Side-chain variation in an antibody Fv designed against a bacterial glutaredoxin domain-containing protein

The target was a bacterial glutaredoxin domain-containing protein (residues cited without a prefix): MAETAILYRMVLPDHTCPFGVRAKAMLESAGFDVDDRILRTRDEVEALEQQLGVETTPQIFIDGERIGGSDALERYLASVG

The starting Fv had heavy (H:) and light (L:) chains, each numbered sequentially: VH: QVQLVQSGAEVKKPGASVKVSCKGSGYIFKVYFMHWVRQAPGQRLEWIGEILVGKGETKYNQKFKGRVTLTVDISASTAYMELSSLRSEDTAVYYCARSGSTLTLDIWGQGTLVTVSS VL: DVVMTQSPLSLPVTPGEPASISCRSSQSLKYRHFGDGLNWYLQKPGQSPQLLIYGASNRASGVPDRFSGSGSGTDFTLKISRVEAEDVGVYYCMQFKQPPWTFGQGTKVEIK

This is the structural model for those sequences.
Amino acid sequence: MAETAILYRMVLPDHTCPFGVRAKAMLESAGFDVDDRILRTRDEVEALEQQLGVETTPQIFIDGERIGGSDALERYLASVG
Amino acid sequence: QVQLVQSGAEVKKPGASVKVSCKGSGYIFKVYFMHWVRQAPGQRLEWIGEILVGKGETKYNQKFKGRVTLTVDISASTAYMELSSLRSEDTAVYYCARSGSTLTLDIWGQGTLVTVSS
Amino acid sequence: DVVMTQSPLSLPVTPGEPASISCRSSQSLKYRHFGDGLNWYLQKPGQSPQLLIYGASNRASGVPDRFSGSGSGTDFTLKISRVEAEDVGVYYCMQFKQPPWTFGQGTKVEIK
Repeated sequence: MAETAILYRMVLPDHTCPFGVRAKAMLESAGFDVDDRILRTRDEVEALEQQLGVETTPQIFIDGERIGGSDALERYLASVG
Repeated sequence: QVQLVQSGAEVKKPGASVKVSCKGSGYIFKVYFMHWVRQAPGQRLEWIGEILVGKGETKYNQKFKGRVTLTVDISASTAYMELSSLRSEDTAVYYCARSGSTLTLDIWGQGTLVTVSS
Repeated sequence: DVVMTQSPLSLPVTPGEPASISCRSSQSLKYRHFGDGLNWYLQKPGQSPQLLIYGASNRASGVPDRFSGSGSGTDFTLKISRVEAEDVGVYYCMQFKQPPWTFGQGTKVEIK
């Protein structure tokens, strides 16, 4: 049974964030089922960032616990390996 | 300890191919991306391409126009770069380097010198 | 391709003194909601490159705090507050905003 990761990532009309794409790829390669929550407008991105108190995307949650952004994900995956 | 160990130096003639290996240890090999970067004598570093190890998906610098192939053997924790139709200007040190979601090349192999001469 | 231009290309320094390296890109490296797509690497003599700074200003693990990165958009700076003998080598900036990823020419730092 695969664990589920929640991934918030930005896909704007004129730009797809490479960090979100790469985070999704890492999670999938690690065996997670990814709940991919795409933020499609600037307002949505800013609202999420304000809610979480962060300035960056992507943002990852595993088992309800916030892991954080791209660098936090790398540290998390290194620690569980 | 996380490390990348590359295969040894190669001497090739123009028109030949070379295949350089890069064995990773100390981390979950299939989760990361592997990049290849070269440095010709006295020149700047030049990005060749990357492969997402777990899925085999590749992206290449257009400059190499189908002469490069990146592959992996997950069971051997080894990535490969094959460069074909070698020219003298392909003489360089070739590095593998890994990255994750931050696009940082945080661990580099020791480099493999490929010399192309007639 | 994004052109990365470093200055100076050669930087002789006296140990204990500060050093500053400039990197300029031909296009903005700013990511909305992430920072700037700019890394700094050091290649010590006879070694492969090692990561110093990522995202323009974040020190990589194990990098001494005498190294700092700053800048945004097209203009970036790496500073060494007090140069030590072990800091000699070639410093490169690298952009990861637009493929292909590209590096600057390098700045050779050496003890005079």

All structures, and every rise or fall in binding, were computed predictions that were not tested by experiment.

The first mutant, H:G100V in CDR-H3, gave a large predicted loss. The glycine had hydrogen-bonded through its backbone to R22 of the target. With valine the complex could not be modelled reliably, so no new contacts could be assigned. A branched side chain may have crowded the site or strained the loop. The starting Fv remained the working design.

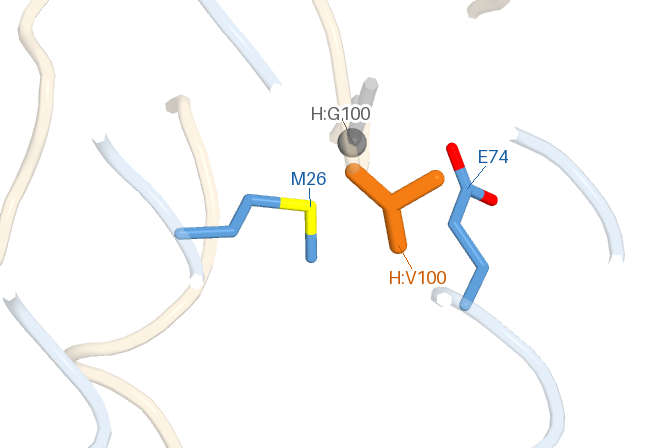
H:G100V is laid onto the starting pose near M26 and E74, with the old side chain gray, the new one orange and target residues blue. These views use one predicted model apiece and draw its polar contacts as dashes; the text follows the consensus of the predictions, so the two can differ.

Combining L:H33W in CDR-L1 with the framework change L:Y54F reduced predicted binding. The histidine had rested against M10, V45, E46 and E49, hydrogen-bonding to E49 and pairing its backbone with that of T57, while the tyrosine had hydrogen-bonded to D71. Both changes altered groups suited to these acidic partners, but the mutant had no dependable pose and neither change could be singled out. The pair was discarded.

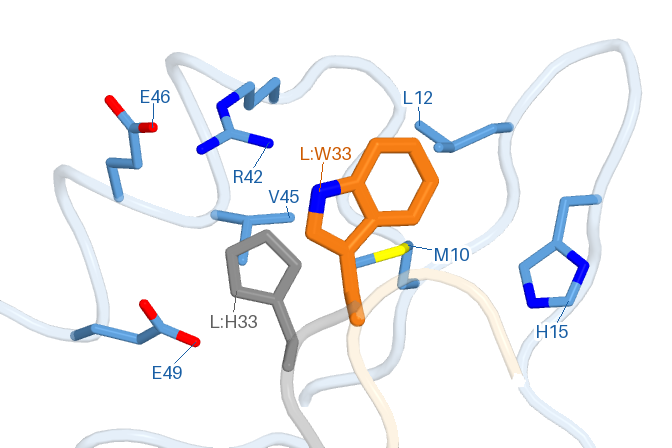
L:H33W is shown among target residues including M10, V45, E46 and E49.

With H:I28R in CDR-H1 and H:L103F in CDR-H3, computed binding went up sharply. The arginine kept the isoleucine's contact with G81 and also reached A30, hydrogen-bonding to its backbone. The phenylalanine lay against F19 and R22, both plausible partners for an aromatic ring, while giving up the leucine's contact with P18. Elsewhere H:V31 met L77 and H:Y32 bonded to the backbone of E74 and A78, although CDR-H3 lost some packing at S70 and D71. The gain could not be divided between the changes, and both entered the working design.

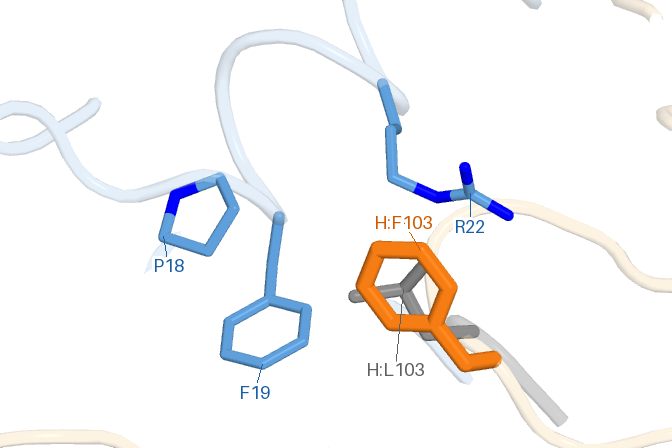
H:L103F is shown beside target residues P18, F19 and R22.

Made alone on this background, L:H33W was strongly disfavored by the calculation. Tryptophan retained M10 and V45 and reached L12 and R42, but lost the hydrogen bond to E49 and the backbone pairing with T57. The backbone bonds from H:S101 and H:T102 to R22 also disappeared, though H:T102 gained packing. Extra ring surface apparently could not replace the well-placed polar bonds of the smaller histidine, which was retained.

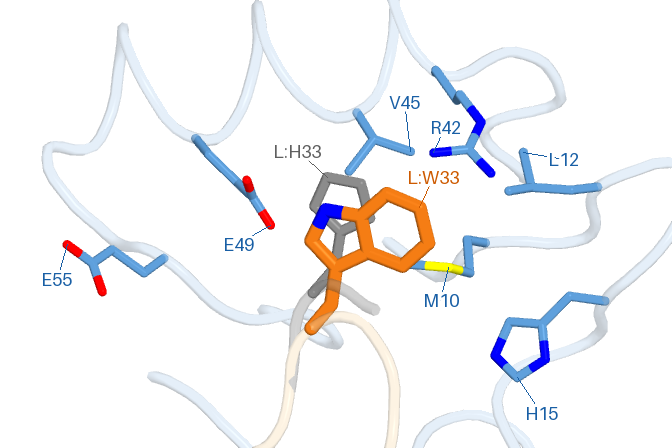
L:H33W is shown with surrounding target residues, among them M10, L12, R42, V45 and E49.

The next mutant paired H:R28L with L:Y31A in CDR-L1, and predicted binding fell steeply. Leucine could not supply the arginine's side-chain hydrogen bond to the A30 backbone, and alanine lacked the ring that had covered P18 and F19. Either loss might have mattered, but the placement of this mutant on the target was too uncertain to interpret. Neither change was kept.

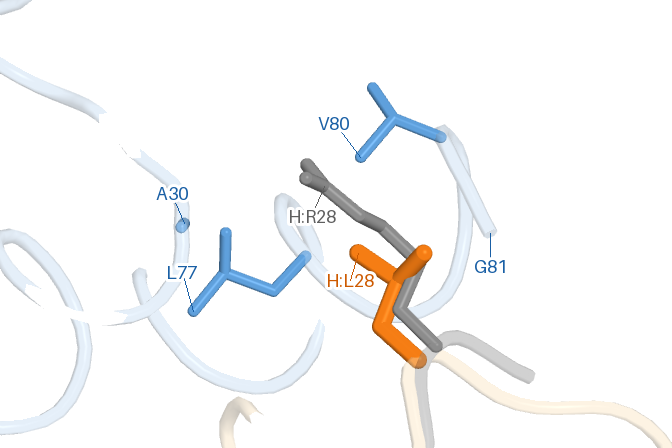
H:R28L is shown near target residues A30, L77, V80 and G81.

The charge reversal L:R32E in CDR-L1 improved predicted binding. The binder's arginine had sat close to the target's R42, placing like charges together, whereas glutamate formed a salt bridge with it. Since no other contacts shifted, the exchange of repulsion for attraction was the simplest explanation. L:E32 was carried forward.

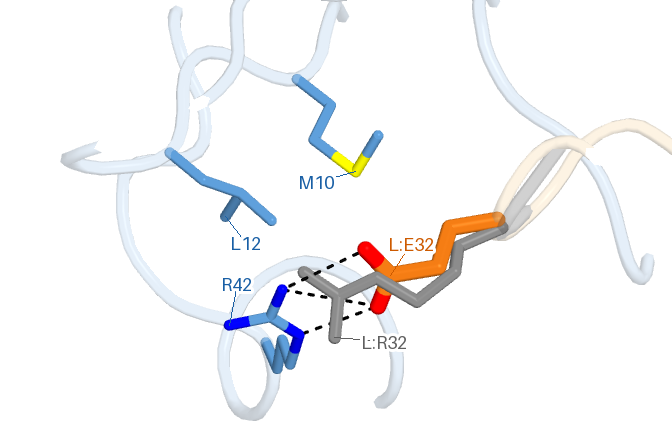
L:R32E is shown with target residues M10, L12 and R42.

A predicted gain followed from H:Y32F in CDR-H1. Removing the hydroxyl cost the hydrogen bonds to the backbone of E74 and A78, but the ring stayed on M26 and now also lay against L77 and A78. This largely nonpolar helical surface probably suited a plain ring better, since a partly buried hydroxyl must repay the cost of leaving water. Packing shifted elsewhere too, appearing between H:K55 and E28 and lapsing between H:T102 and F19 and between L:Y54 and D71. The change joined the working design.

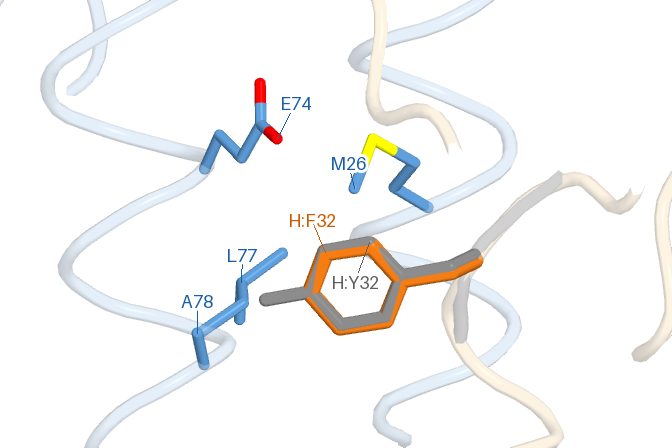
H:Y32F is shown against target residues M26, E74, L77 and A78.

Introducing L:G35P into CDR-L1 left predicted binding essentially unchanged. The glycine had made no persistent contact with the target, and proline only grazed T56. New packing of H:R28 with V80, L:F34 with S70 and L:Y54 with D71 brought no clear benefit. The loop seemed to tolerate the more rigid residue, but the working design kept glycine.

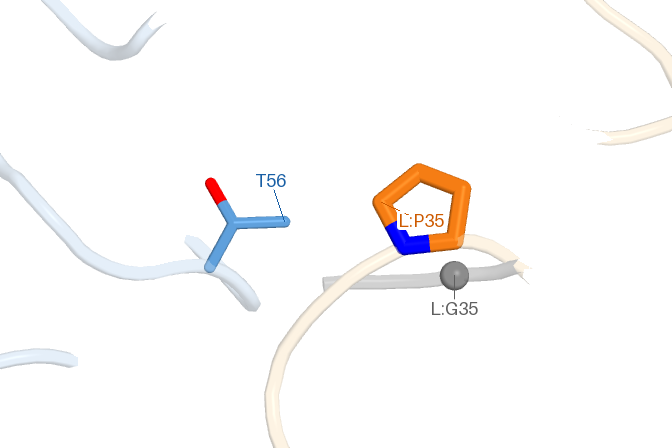
L:G35P is shown next to target residue T56.

When the reversion H:F103L was combined with L:F34G in CDR-L1, the modelled interface deteriorated severely. Leucine still touched F19 and R22 and regained P18, but glycine offered nothing in place of the L:F34 ring on F19. H:S101 also moved its contacts from R22 to S70, and L:H33 lost its backbone bond to T57. Withdrawing both rings from around F19 may have unsettled both loops, although their separate effects were not resolved. Both phenylalanines stayed.

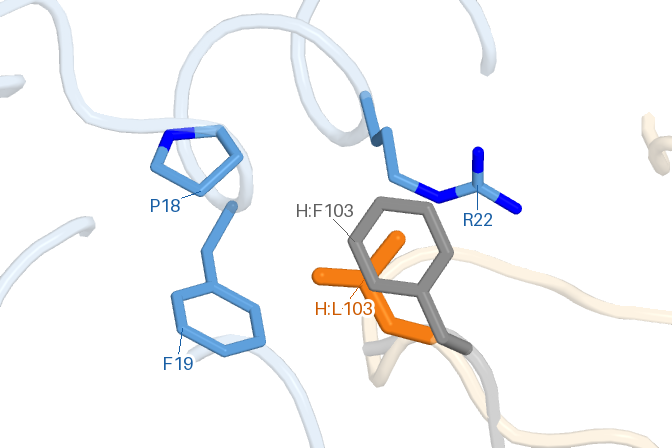
H:F103L is shown with target residues P18, F19 and R22.

The mutant carrying H:L52F in CDR-H2 together with L:G35P was favored by the calculation. Leucine had reached only A25, whereas phenylalanine spread along the same helix over A25, M26 and S29. The proline again merely brushed T56, and the packing of L:F34 with S70 and L:Y54 with D71 reappeared, while that of H:K55 with E28 and L:Y31 with P18 was lost. Because L:G35P alone had been neutral on the same background, the larger ring was the likelier source of the gain. Both changes were adopted.

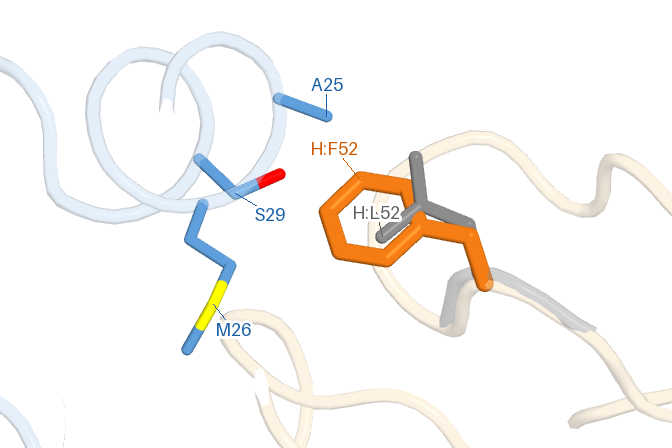
H:L52F is shown alongside target residues A25, M26 and S29.

Together, H:V31W in CDR-H1 and H:K55N in CDR-H2 made no appreciable difference to computed binding. Tryptophan kept the valine's contacts with A30 and L77 but exchanged M26 and S29 for V80. Asparagine gave up the lysine's salt bridge to E28 and found no lasting partner. Each change might have been neutral, or a gain at one might have offset a loss at the other. The working design was left as it was.

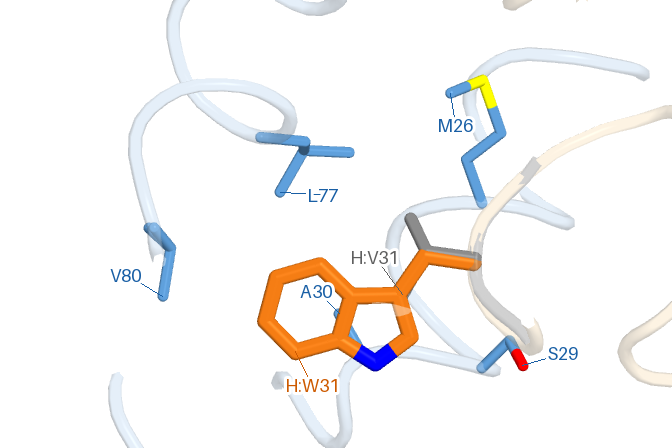
H:V31W is shown among target residues M26, S29, A30, L77 and V80.

Computed binding went down with H:F33G in CDR-H1. The ring had lain across R22 and M26, and glycine kept only a marginal contact with R22. The hydrogen bonds from H:S99 and H:G100 to R22 vanished as well, and H:F52 traded S29 for R22. This suggested that H:F33 both covered target surface and helped hold the arginine where CDR-H3 could bond to it. The change was rejected.

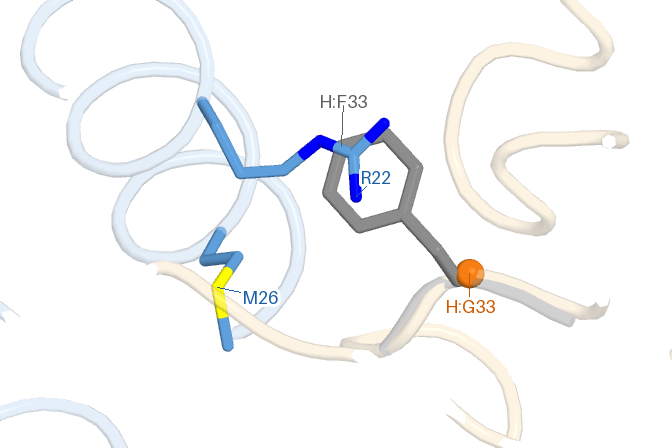
H:F33G is shown with target residues R22 and M26.

Pairing H:F33M with H:G100S produced a large predicted loss. Methionine kept R22 but not M26. Serine preserved the backbone bond to R22, touched M26 and hydrogen-bonded to E74, yet its neighbors suffered: H:S101 lost its backbone bond to R22, and H:T102 its packing against E74. Even a small side chain may have displaced the loop, but the missing ring could also have been responsible. Neither change was carried forward.

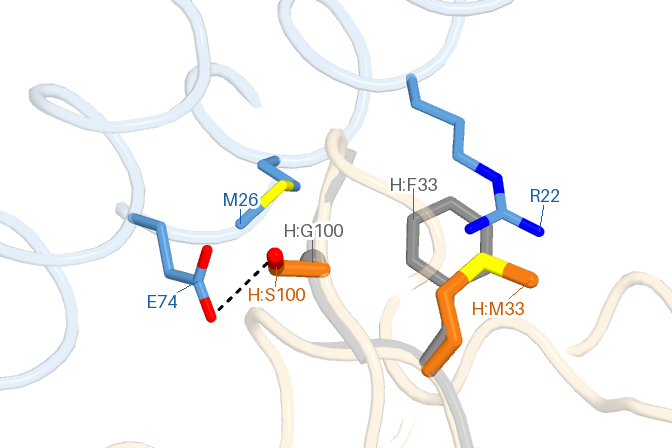
H:G100S and H:F33M are shown with target residues R22, M26 and E74.

After H:F103I, predicted binding stayed about level. Isoleucine remained against R22 but no longer reached F19. An aromatic ring thus appeared dispensable here when another bulky hydrophobic residue took its place, perhaps because the light chain's rings still covered F19. The working design retained phenylalanine.

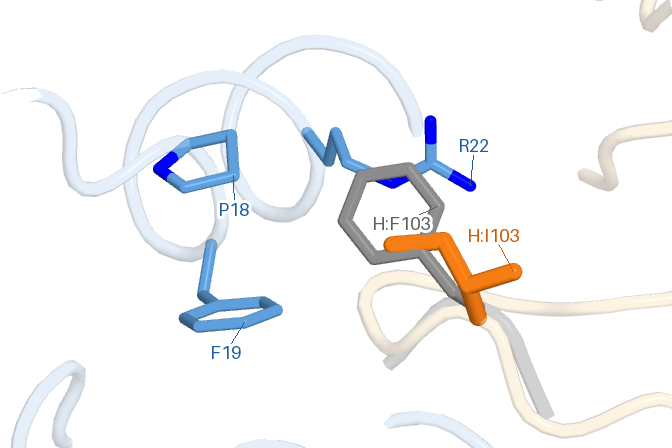
H:F103I is shown near target residues P18, F19 and R22.

The changes H:G100K and H:F103E, both in CDR-H3, greatly reduced predicted binding. Each charge found a partner, with lysine forming a salt bridge to E74 while keeping the backbone bond to R22, and glutamate forming a salt bridge to R22. However, the phenylalanine's packing against F19 and R22 was gone, H:V31 parted from M26 and L77, and H:S101 no longer rested on R22. The salt bridges probably could not repay the lost packing and the cost of burying charges, and the pair was set aside.

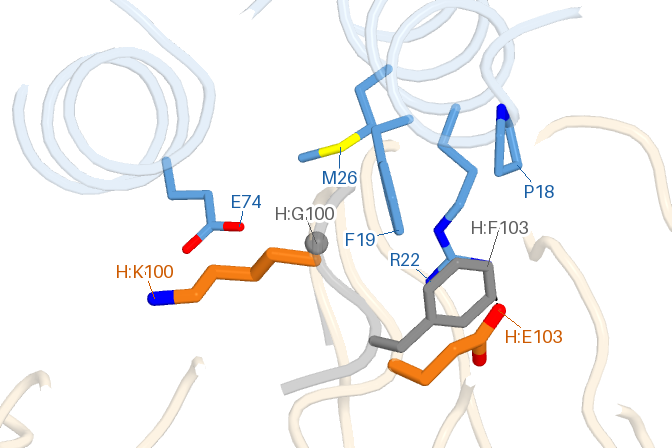
H:G100K and H:F103E are shown with target residues P18, F19, R22, M26 and E74.

The best design overall carried H:I28R, H:Y32F, H:L52F, H:L103F, L:R32E and L:G35P. Its interface was modelled with confidence, and its predicted binding was greatly improved over that of the starting Fv.

Its sequence was: VH: QVQLVQSGAEVKKPGASVKVSCKGSGYRFKVFFMHWVRQAPGQRLEWIGEIFVGKGETKYNQKFKGRVTLTVDISASTAYMELSSLRSEDTAVYYCARSGSTFTLDIWGQGTLVTVSS VL: DVVMTQSPLSLPVTPGEPASISCRSSQSLKYEHFPDGLNWYLQKPGQSPQLLIYGASNRASGVPDRFSGSGSGTDFTLKISRVEAEDVGVYYCMQFKQPPWTFGQGTKVEIK

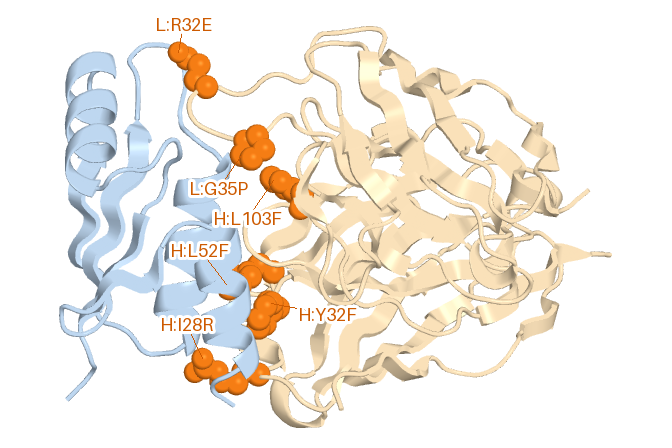
The whole final complex is shown with the target pale blue, the binder pale orange and the side chains that differ from the start as orange spheres.

Taken together, the predictions favored a binder that enclosed R22 and covered the nonpolar surface around it. R22 was held by a salt bridge from H:E50, hydrogen bonds from H:S99 and the backbone of H:G100 and H:S101, a ring at H:33, and a bulky hydrophobic residue at H:103, where phenylalanine and isoleucine served about equally. Phenylalanines at H:32 and H:52 suited the helical surface around M26, while L:Y31, L:F34 and L:F96 gathered on F19. At the polar sites, the calculation preferred glutamate at L:32 opposite R42, and histidine at L:33 bonded to E49 and T57. Arginine at H:28 belonged to a strongly favored pair but was never tested alone.

The predictions argued against a positive charge facing R42, tryptophan at L:33 and glycine at H:33. Mutants that stripped the ring from L:Y31 or L:F34 also fared poorly, as did all that replaced H:G100, although among these only H:G100V was examined in isolation. Added hydrogen bonds and salt bridges brought no predicted gain when they came at the expense of the existing contacts around R22.